Mutating a minibinder against a DUF5655 domain-containing protein

The target is a DUF5655 domain-containing protein from Deltaproteobacteria.

Target sequence: MFTIDSEYLWLYNHRMRAVSLFGEKRLVTNRNEKDFAVVEIKIWKVPKSEYYQEGRKFSLFLVYLGEVVIGIDNHKPKGPHLHLGNKKVPYDFKDEETLLVDFWDLVRKAGFEP

Starting binder sequence: SDAEIERRVRRLERQLAAATDPERRYHLAKQIILALPIGQSARLKRFMRELPRNYRELQRRHRGQ

Predicted complex (target, then binder):
């Protein structure tokens, strides 16, 4: 049995009006160990709405040993938020360039490099 | 699609199970990790644990050459 990806359902429901602005999936290395994590970045331009007042849909995750260590996303119904392990706090979204800078800074502070 | 991803991952898993060369095992594990949806935590964790072992073995062989 296959589970439909929630991102696919979201794109389908929005009639392909979303435009990808940036996408990347790669390994990053632990600075103190020869160990690895995965970074997945997805940023879309979407029509502005109550749930996407910024006109953007995004998800940025650092996954280490199967767990989200750092994340920034604006998945409905909550607005933009930051994951620091199990802690979630609001994230002040400005633009995609600042978003990427903020995310990579957090990744480096967590001890991981591209 | 999920079905296409799963077929690709299963193919890579079969190739990894048959591979003995550390370089090939490293690249196969890397491809699996990058193909897996990040929400598949248990599968992802398994291959992420395996990757550094294969990398260290590859490094060891390069030094021994």
């Amino acid at each position: 049995m296959f589970t439909i990806d929630s991102e696919y359902l979201w794109l389908y429901n929005h009639r392909m009006r979303a435009v990808s602005l940036f996408g990347e999936k790669r390994l990053v290395t632990n600075r103190n160990e020869k160990d690895f994590a995965v970074v997945e970045i997805k940023i879309w331009k979407v029509p502005k709405s109550e749930y996407y007042q910024e006109g953007r849909k995004f998800s940025l995750f650092l996954v280490y040993l199967g767990e989200v260590v750092i994340g920034i996303d604006n998945h409905k119904p909550k607005g933009p938020h930051l994951h620091l392990g199990n802690k979630k706090v609001p994230y002040d979204f400005k633009d995609e360039e600042t978003l990427l800078v903020d995310f990579w800074d957090l990744v480096r502070k967590a001890g991981f490099e591209p | 699609s999920d079905a296409e991803i799963e077929r690709r991952v299963r193919r890579l898993e079969r190739q990894l199970a048959a591979a003995t060369d550390p370089e090939r095992r490293y690249h196969l594990a890397k491809q699996i990790i990058l193909a897996l949806p990040i929400g598949q935590s248990a599968r992802l964790k398994r291959f992420m644990r395996e990757l550094p072992r294969n990398y260290r073995e590859l490094q060891r062989r390069h030094r021994g050459q």

All the structures and binding outcomes here are computational predictions, not measurements.

1. Per the model, binding after Glu6 to Phe and Ile38 to Ser moves sharply downward relative to the starting design, which remains our template, the best design so far. Binder Glu6, in helix 1, has no regular contact with the target, whereas the loop residue Ile38 rests against target Glu40, Phe61 and Val63. The model cannot place the mutant reliably. A small, polar serine probably suits that largely hydrophobic patch poorly, though either mutation could contribute.

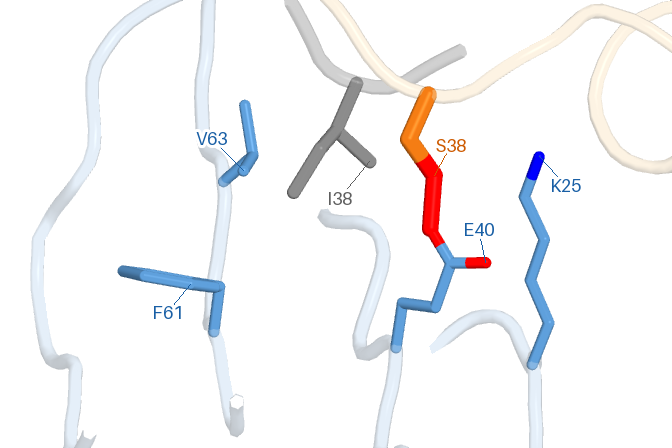
Binder Ile38 to Ser, with the old side chain in gray, the new one in orange, and target Lys25, Glu40, Phe61 and Val63 in blue. The close-ups each come from a single predicted structure, whose polar contacts are dashed; the text follows the consensus of the predictions, so the two can differ.

2. For Ile38 to Leu with Pro52 to Arg, predicted binding is much higher. Leucine keeps the binder's loop hydrophobic, holding on to target Glu40 and Val63 while trading Phe61 for Val38. In helix 3, the proline touched target Phe36, and the arginine instead forms a salt bridge with target Asp35. Removing a proline may also steady the helix, but neither mutation can be credited alone. This design becomes the template.

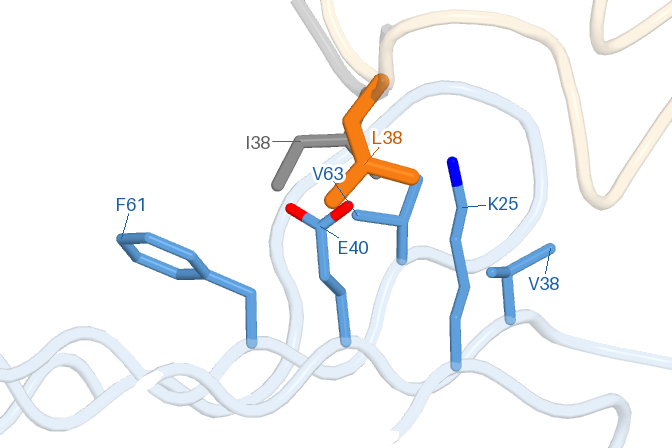
Binder Ile38 to Leu, beside target Lys25, Val38, Glu40, Phe61 and Val63.

3. As a variant of the template, Met48 to Gln is predicted to be a stronger binder. The methionine, in helix 3, lay against target Leu27, Phe36 and Ala37. Glutamine instead meets target Tyr64 and Leu65 and hydrogen bonds to the backbone of Val63, Leu65 and Gly66. Its amide can both donate and accept hydrogen bonds, which likely suits this stretch of backbone. Binder Arg56 also gains a salt bridge with target Glu33. Gln48 is carried forward.

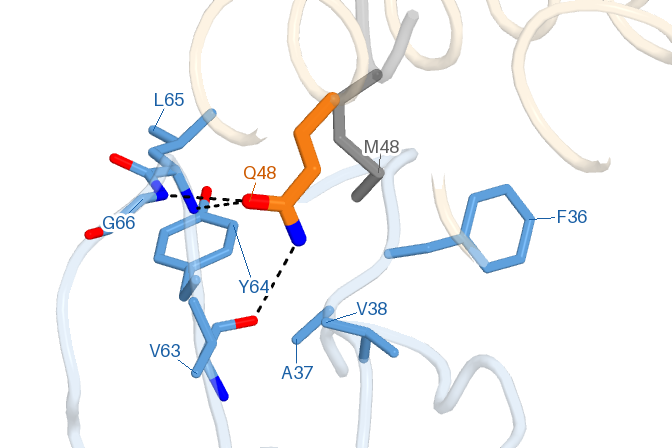
Binder Met48 to Gln, with target Phe36 through Val38 and Val63 through Gly66.

4. Let's talk about Arg52 to Asn. It leaves predicted binding about the same. The salt bridge with target Asp35 gives way to a hydrogen bond with that residue and another with the backbone of target Phe36. A positive charge therefore seems dispensable here if other polar contacts take its place. The template keeps Arg52.

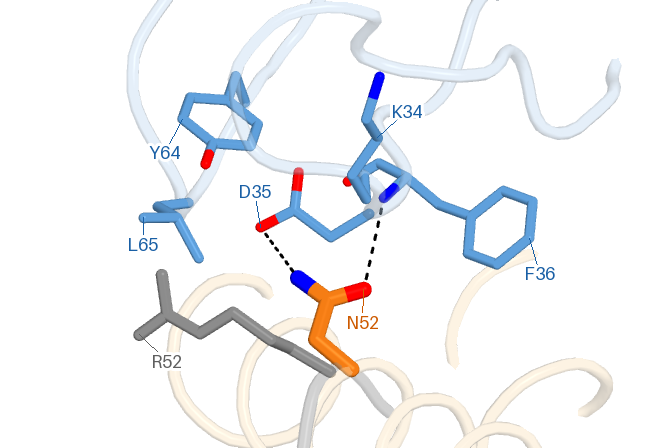
Binder Arg52 to Asn, near target Lys34, Asp35 and Phe36.

5. Per the model, Tyr26 to Phe together with Leu38 to Met moves binding upward from the template. In helix 2, the tyrosine only grazed target Phe36, while phenylalanine, lacking the hydroxyl, settles against it. In the loop, methionine retains leucine's contacts with target Val38, Glu40 and Val63 and extends to Lys25, Val39 and Phe61. Its long, flexible side chain may follow this surface more closely, although the gain belongs to the pair. Both mutations enter the template.

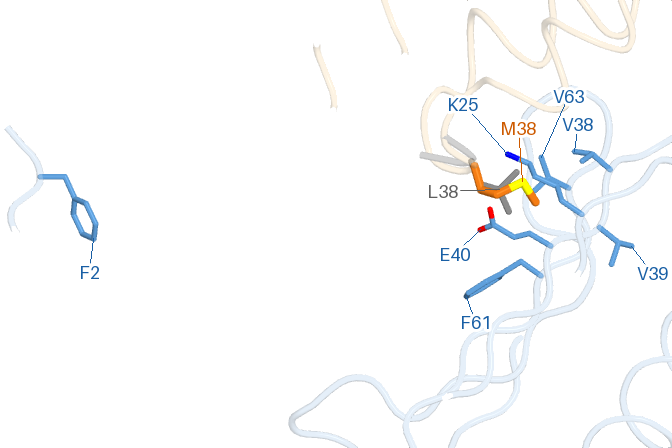
Binder Leu38 to Met, among target Lys25, Val38, Val39, Glu40, Phe61 and Val63.

6. For Arg63 to Lys, modelled binding is essentially steady. This arginine, late in binder helix 3, sits close to another positive charge, target Lys34. The new lysine has no lasting contact with the target, so any repulsion it relieves is probably minor. The template is unchanged.

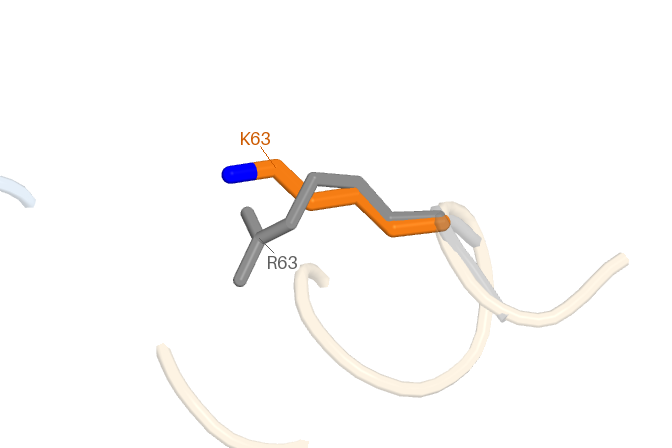
Binder Arg63 to Lys, with the old binder laid onto the new pose and no target residue near enough to draw.

7. The variant carrying Leu34 to Val and Leu36 to Asn is predicted to be a far weaker binder than the template. Binder Leu34, in helix 2, and Leu36, in the following loop, both make backbone hydrogen bonds to target Lys25. Valine keeps its bond, but asparagine loses regular contact. The binder shifts, and its Met38 comes away from target Val38 and Glu40. The leucines may help hold the loop in position, and both stay.

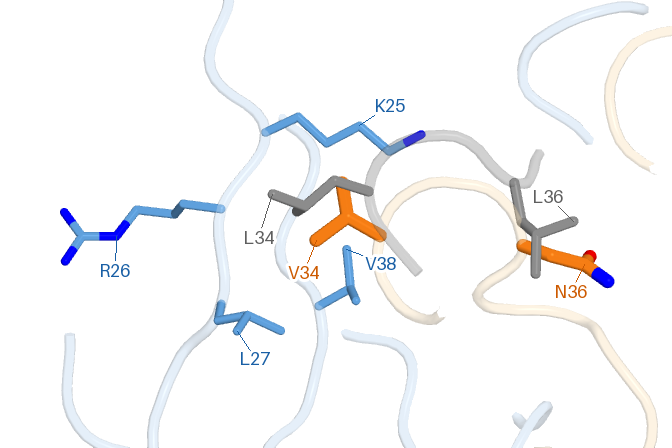
Binder Leu34 to Val and Leu36 to Asn, with target Lys25, Arg26, Leu27 and Val38.

8. Let's talk about Lys45 to Gln combined with Gln48 to Glu. The pair badly hurts predicted binding. In helix 3, position 45 moves from target Leu65 to Gly66, while position 48 loses its hydrogen bond to the Leu65 backbone and only skims the surface. Binder Ser41 also loses its bond to the backbone of target Gly66. Together the mutations appear to loosen the helix from this target loop, and neither is kept.

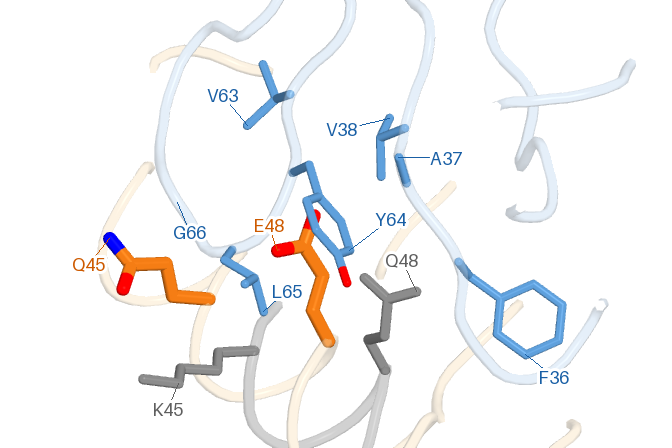
Binder Lys45 to Gln and Gln48 to Glu, near target Val63, Tyr64, Leu65 and Gly66.

9. Per the model, binding after Lys30 to Gly and Arg49 to Leu moves neither up nor down appreciably. Glycine in helix 2 gives up most of the lysine's contact with target Leu27, which binder Ile33 now touches. In helix 3, leucine leans on target Leu65, which the arginine only brushed. The changes may offset each other, or both may matter little. The template stands.

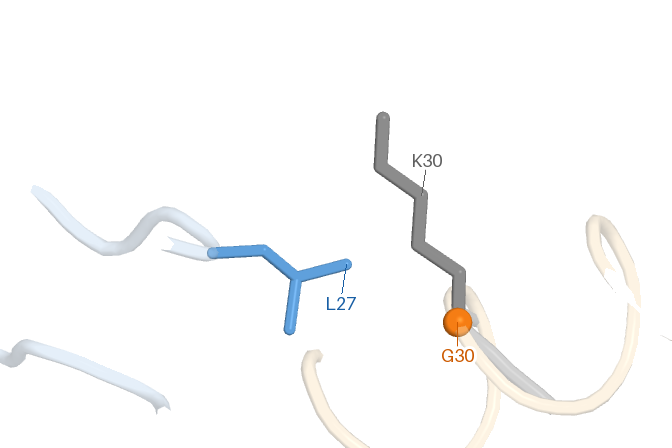
Binder Lys30 to Gly, beside target Leu27.

10. For Phe26 to Val, computed binding is roughly level. The shorter side chain no longer reaches target Phe36, but binder Lys30 picks up that contact, and binder Ile33 and Leu34 meet target Leu27. Neighbors in helix 2 seem able to compensate, so an aromatic ring looks optional here. The template retains Phe26.

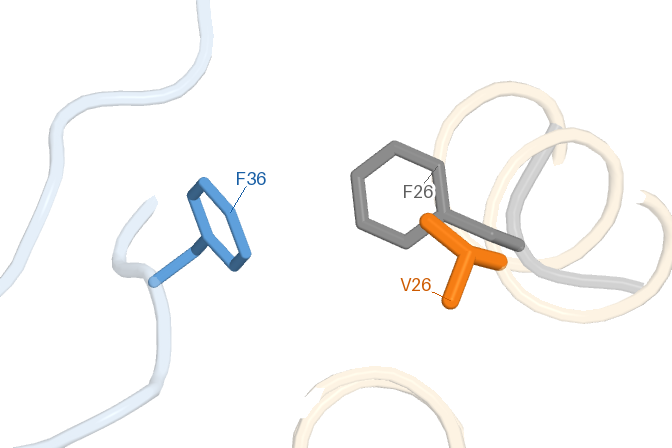
Binder Phe26 to Val, beside target Phe36.

11. As a variant of the template, Arg52 to Tyr is expected to be a weaker binder. In the current template, the arginine forms a salt bridge with target Asp35 and a hydrogen bond with target Tyr64. Tyrosine still touches Asp35 but makes neither bond, and binder Arg56 loses its salt bridge with target Glu33. Since neutral asparagine was tolerated in design 4, lost polar bonding or the bulky ring is a likelier cause than charge alone. Arg52 stays.

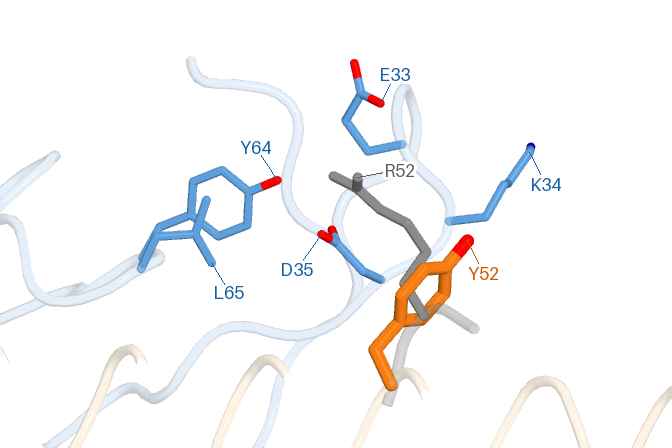
Binder Arg52 to Tyr, with target Glu33, Lys34, Asp35, Tyr64 and Leu65.

12. Let's talk about Gln48 to Met with Arg52 to Ala. This combination greatly weakens modelled binding. Methionine turns back toward target Leu27, Phe36, Ala37 and Val38, abandoning the hydrogen bond to the Leu65 backbone. Alanine touches target Asp35 but has no polar side chain to offer it. Stripping these bonds from helix 3 plausibly explains the drop, in line with designs 3 and 11. Neither mutation is adopted.

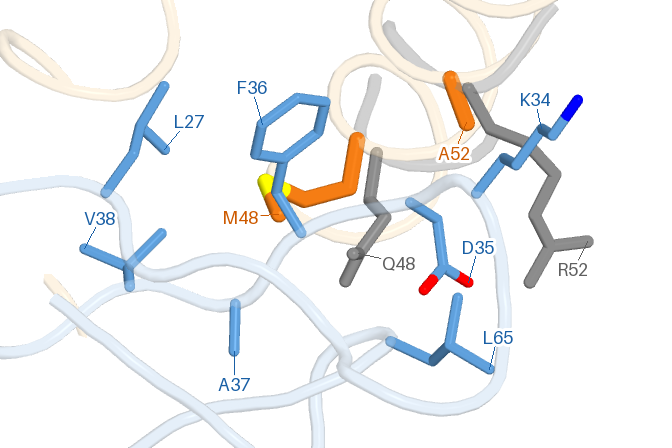
Binder Gln48 to Met and Arg52 to Ala, with target Leu27, Lys34 through Val38, and Leu65.

13. Per the model, binding after Lys45 to Gly moves far below that of the template. The lysine lies against target Leu65, presumably using the hydrocarbon part of its side chain. Glycine hardly reaches the target, and the hydrogen bond from binder Ser41 to target Gly66 disappears. Both the lost packing and glycine's tendency to destabilize helices could contribute. The template keeps Lys45.

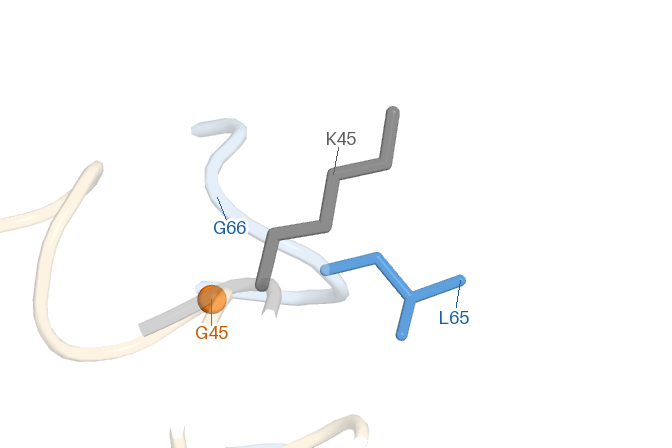
Binder Lys45 to Gly, beside target Leu65 and Gly66.

14. For Met38 to Phe with Tyr55 to Met, predicted binding is much lower. Phenylalanine keeps the loop's contacts except for target Val39, while position 55, in helix 3, keeps target Phe36 but loses Lys34. Binder Ser41 and Arg56 also lose hydrogen bonds to the target backbone. A rigid ring in the loop might disturb how helix 3 sits, but so might removing the tyrosine. Both mutations are dropped.

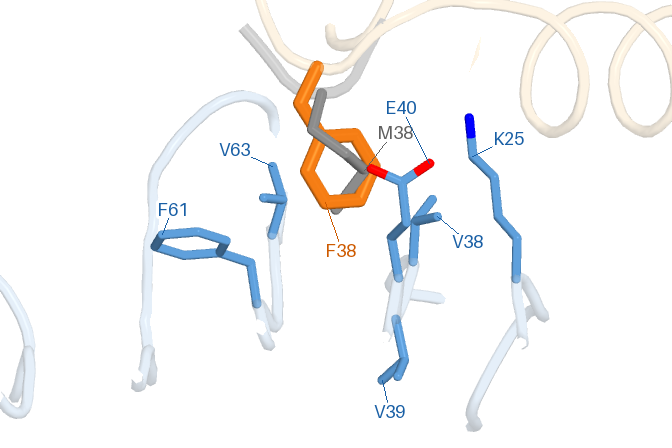
Binder Met38 to Phe, among target Lys25, Val38, Val39, Glu40, Phe61 and Val63.

15. As a variant of the template, Leu51 to Phe is computed to be a much weaker binder. Either side chain reaches from helix 3 to target Leu27 and Phe36, so the direct contacts do not explain the result. Elsewhere, binder Phe26, Tyr55 and Arg56 lose their respective interactions with target Phe36, Lys34 and Glu33, suggesting that the larger ring crowds the interface. Leu51 remains.

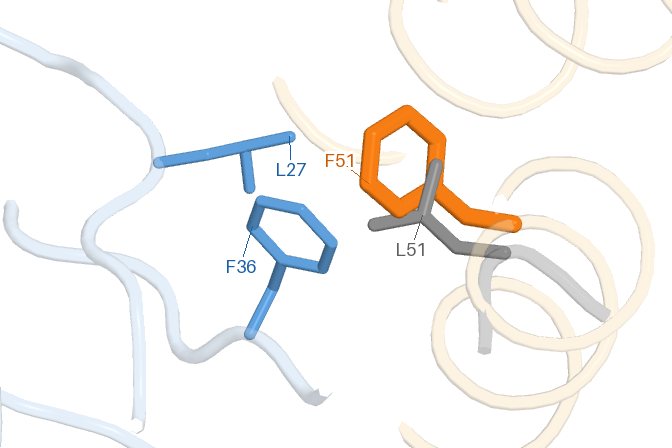
Binder Leu51 to Phe, beside target Leu27 and Phe36.

16. Let's talk about Ile33 to Trp plus Gln48 to His. They hurt predicted binding severely. In helix 2, isoleucine touched target Val38, and tryptophan spreads over Leu27, Phe36 and Ala37 as well. Histidine leaves target Tyr64 and Leu65 to hydrogen bond with Asp35 and the Phe36 backbone. Meanwhile, binder Met38 loses target Phe61, and binder Ser41 loses target Gly66. The new contacts apparently come at the expense of more useful ones, and the template stays as it is.

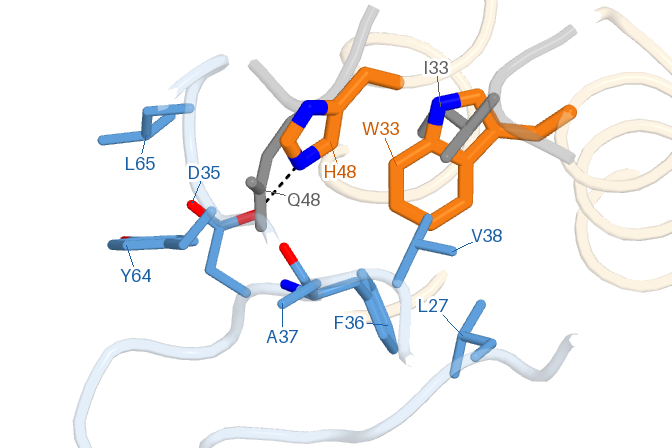
Binder Ile33 to Trp and Gln48 to His, with target Leu27, Asp35 through Val38, Tyr64 and Leu65.

17. Per the model, binding after Gln48 to Glu alone moves downward from the template. Like glutamine, glutamate sits against target Tyr64 and Leu65 and bonds to the Leu65 backbone, and it adds a bond to Gly66, so the contacts do not account for the loss. One possibility is that a charged carboxylate costs more to remove from water than a neutral amide. Gln48 is retained.

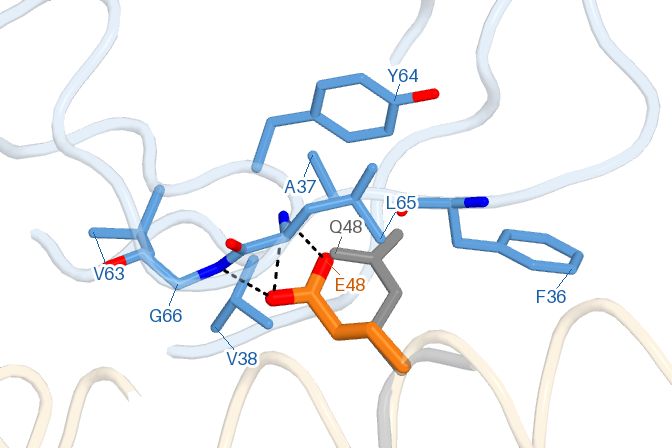
Binder Gln48 to Glu, with target Phe36 through Val38 and Val63 through Gly66.

The best overall is design 5, which is predicted to bind far better than the starting sequence. Its net mutations are Tyr26 to Phe, Ile38 to Met, Met48 to Gln and Pro52 to Arg.

Final binder sequence: SDAEIERRVRRLERQLAAATDPERRFHLAKQIILALPMGQSARLKRFQRELRRNYRELQRRHRGQ

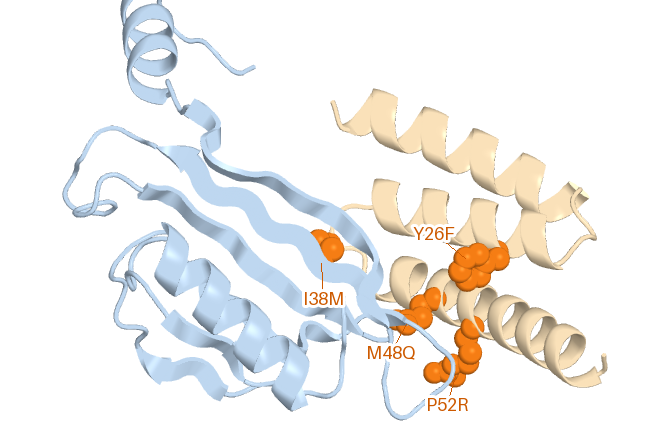
The final complex, with the target in pale blue, the binder in pale orange, and the side chains that differ from the start as orange spheres.

Against the target strands around Val38, Phe61 and Val63, the predictions favor a flexible hydrophobic side chain at binder position 38. The best design has methionine there, although this position never changes on its own. Nearby, binder Leu34 and Leu36 make backbone hydrogen bonds to target Lys25 and appear worth preserving as a pair.

Along helix 3, the predictions favor a neutral amide at binder position 48 for the backbone around target Leu65, and arginine or asparagine at position 52 to bond with target Asp35. They also favor keeping binder Lys45 against target Leu65, and binder Leu51 against target Leu27 and Phe36. The hydrogen bond from binder Ser41 to target Gly66 and the salt bridge from binder Arg56 to target Glu33 deserve watching, since each disappears in several designs with weaker predicted binding.

Binder positions 26 and 63 look more forgiving, as do 30 and 49 when changed together. Where a single mutation isolates the effect, the predictions argue against glycine at 45, glutamate or methionine at 48, phenylalanine at 51 and tyrosine at 52. Serine or phenylalanine at 38, tryptophan at 33, glutamine at 45, histidine at 48, alanine at 52 and methionine at 55 also call for caution, though each appears only alongside another mutation.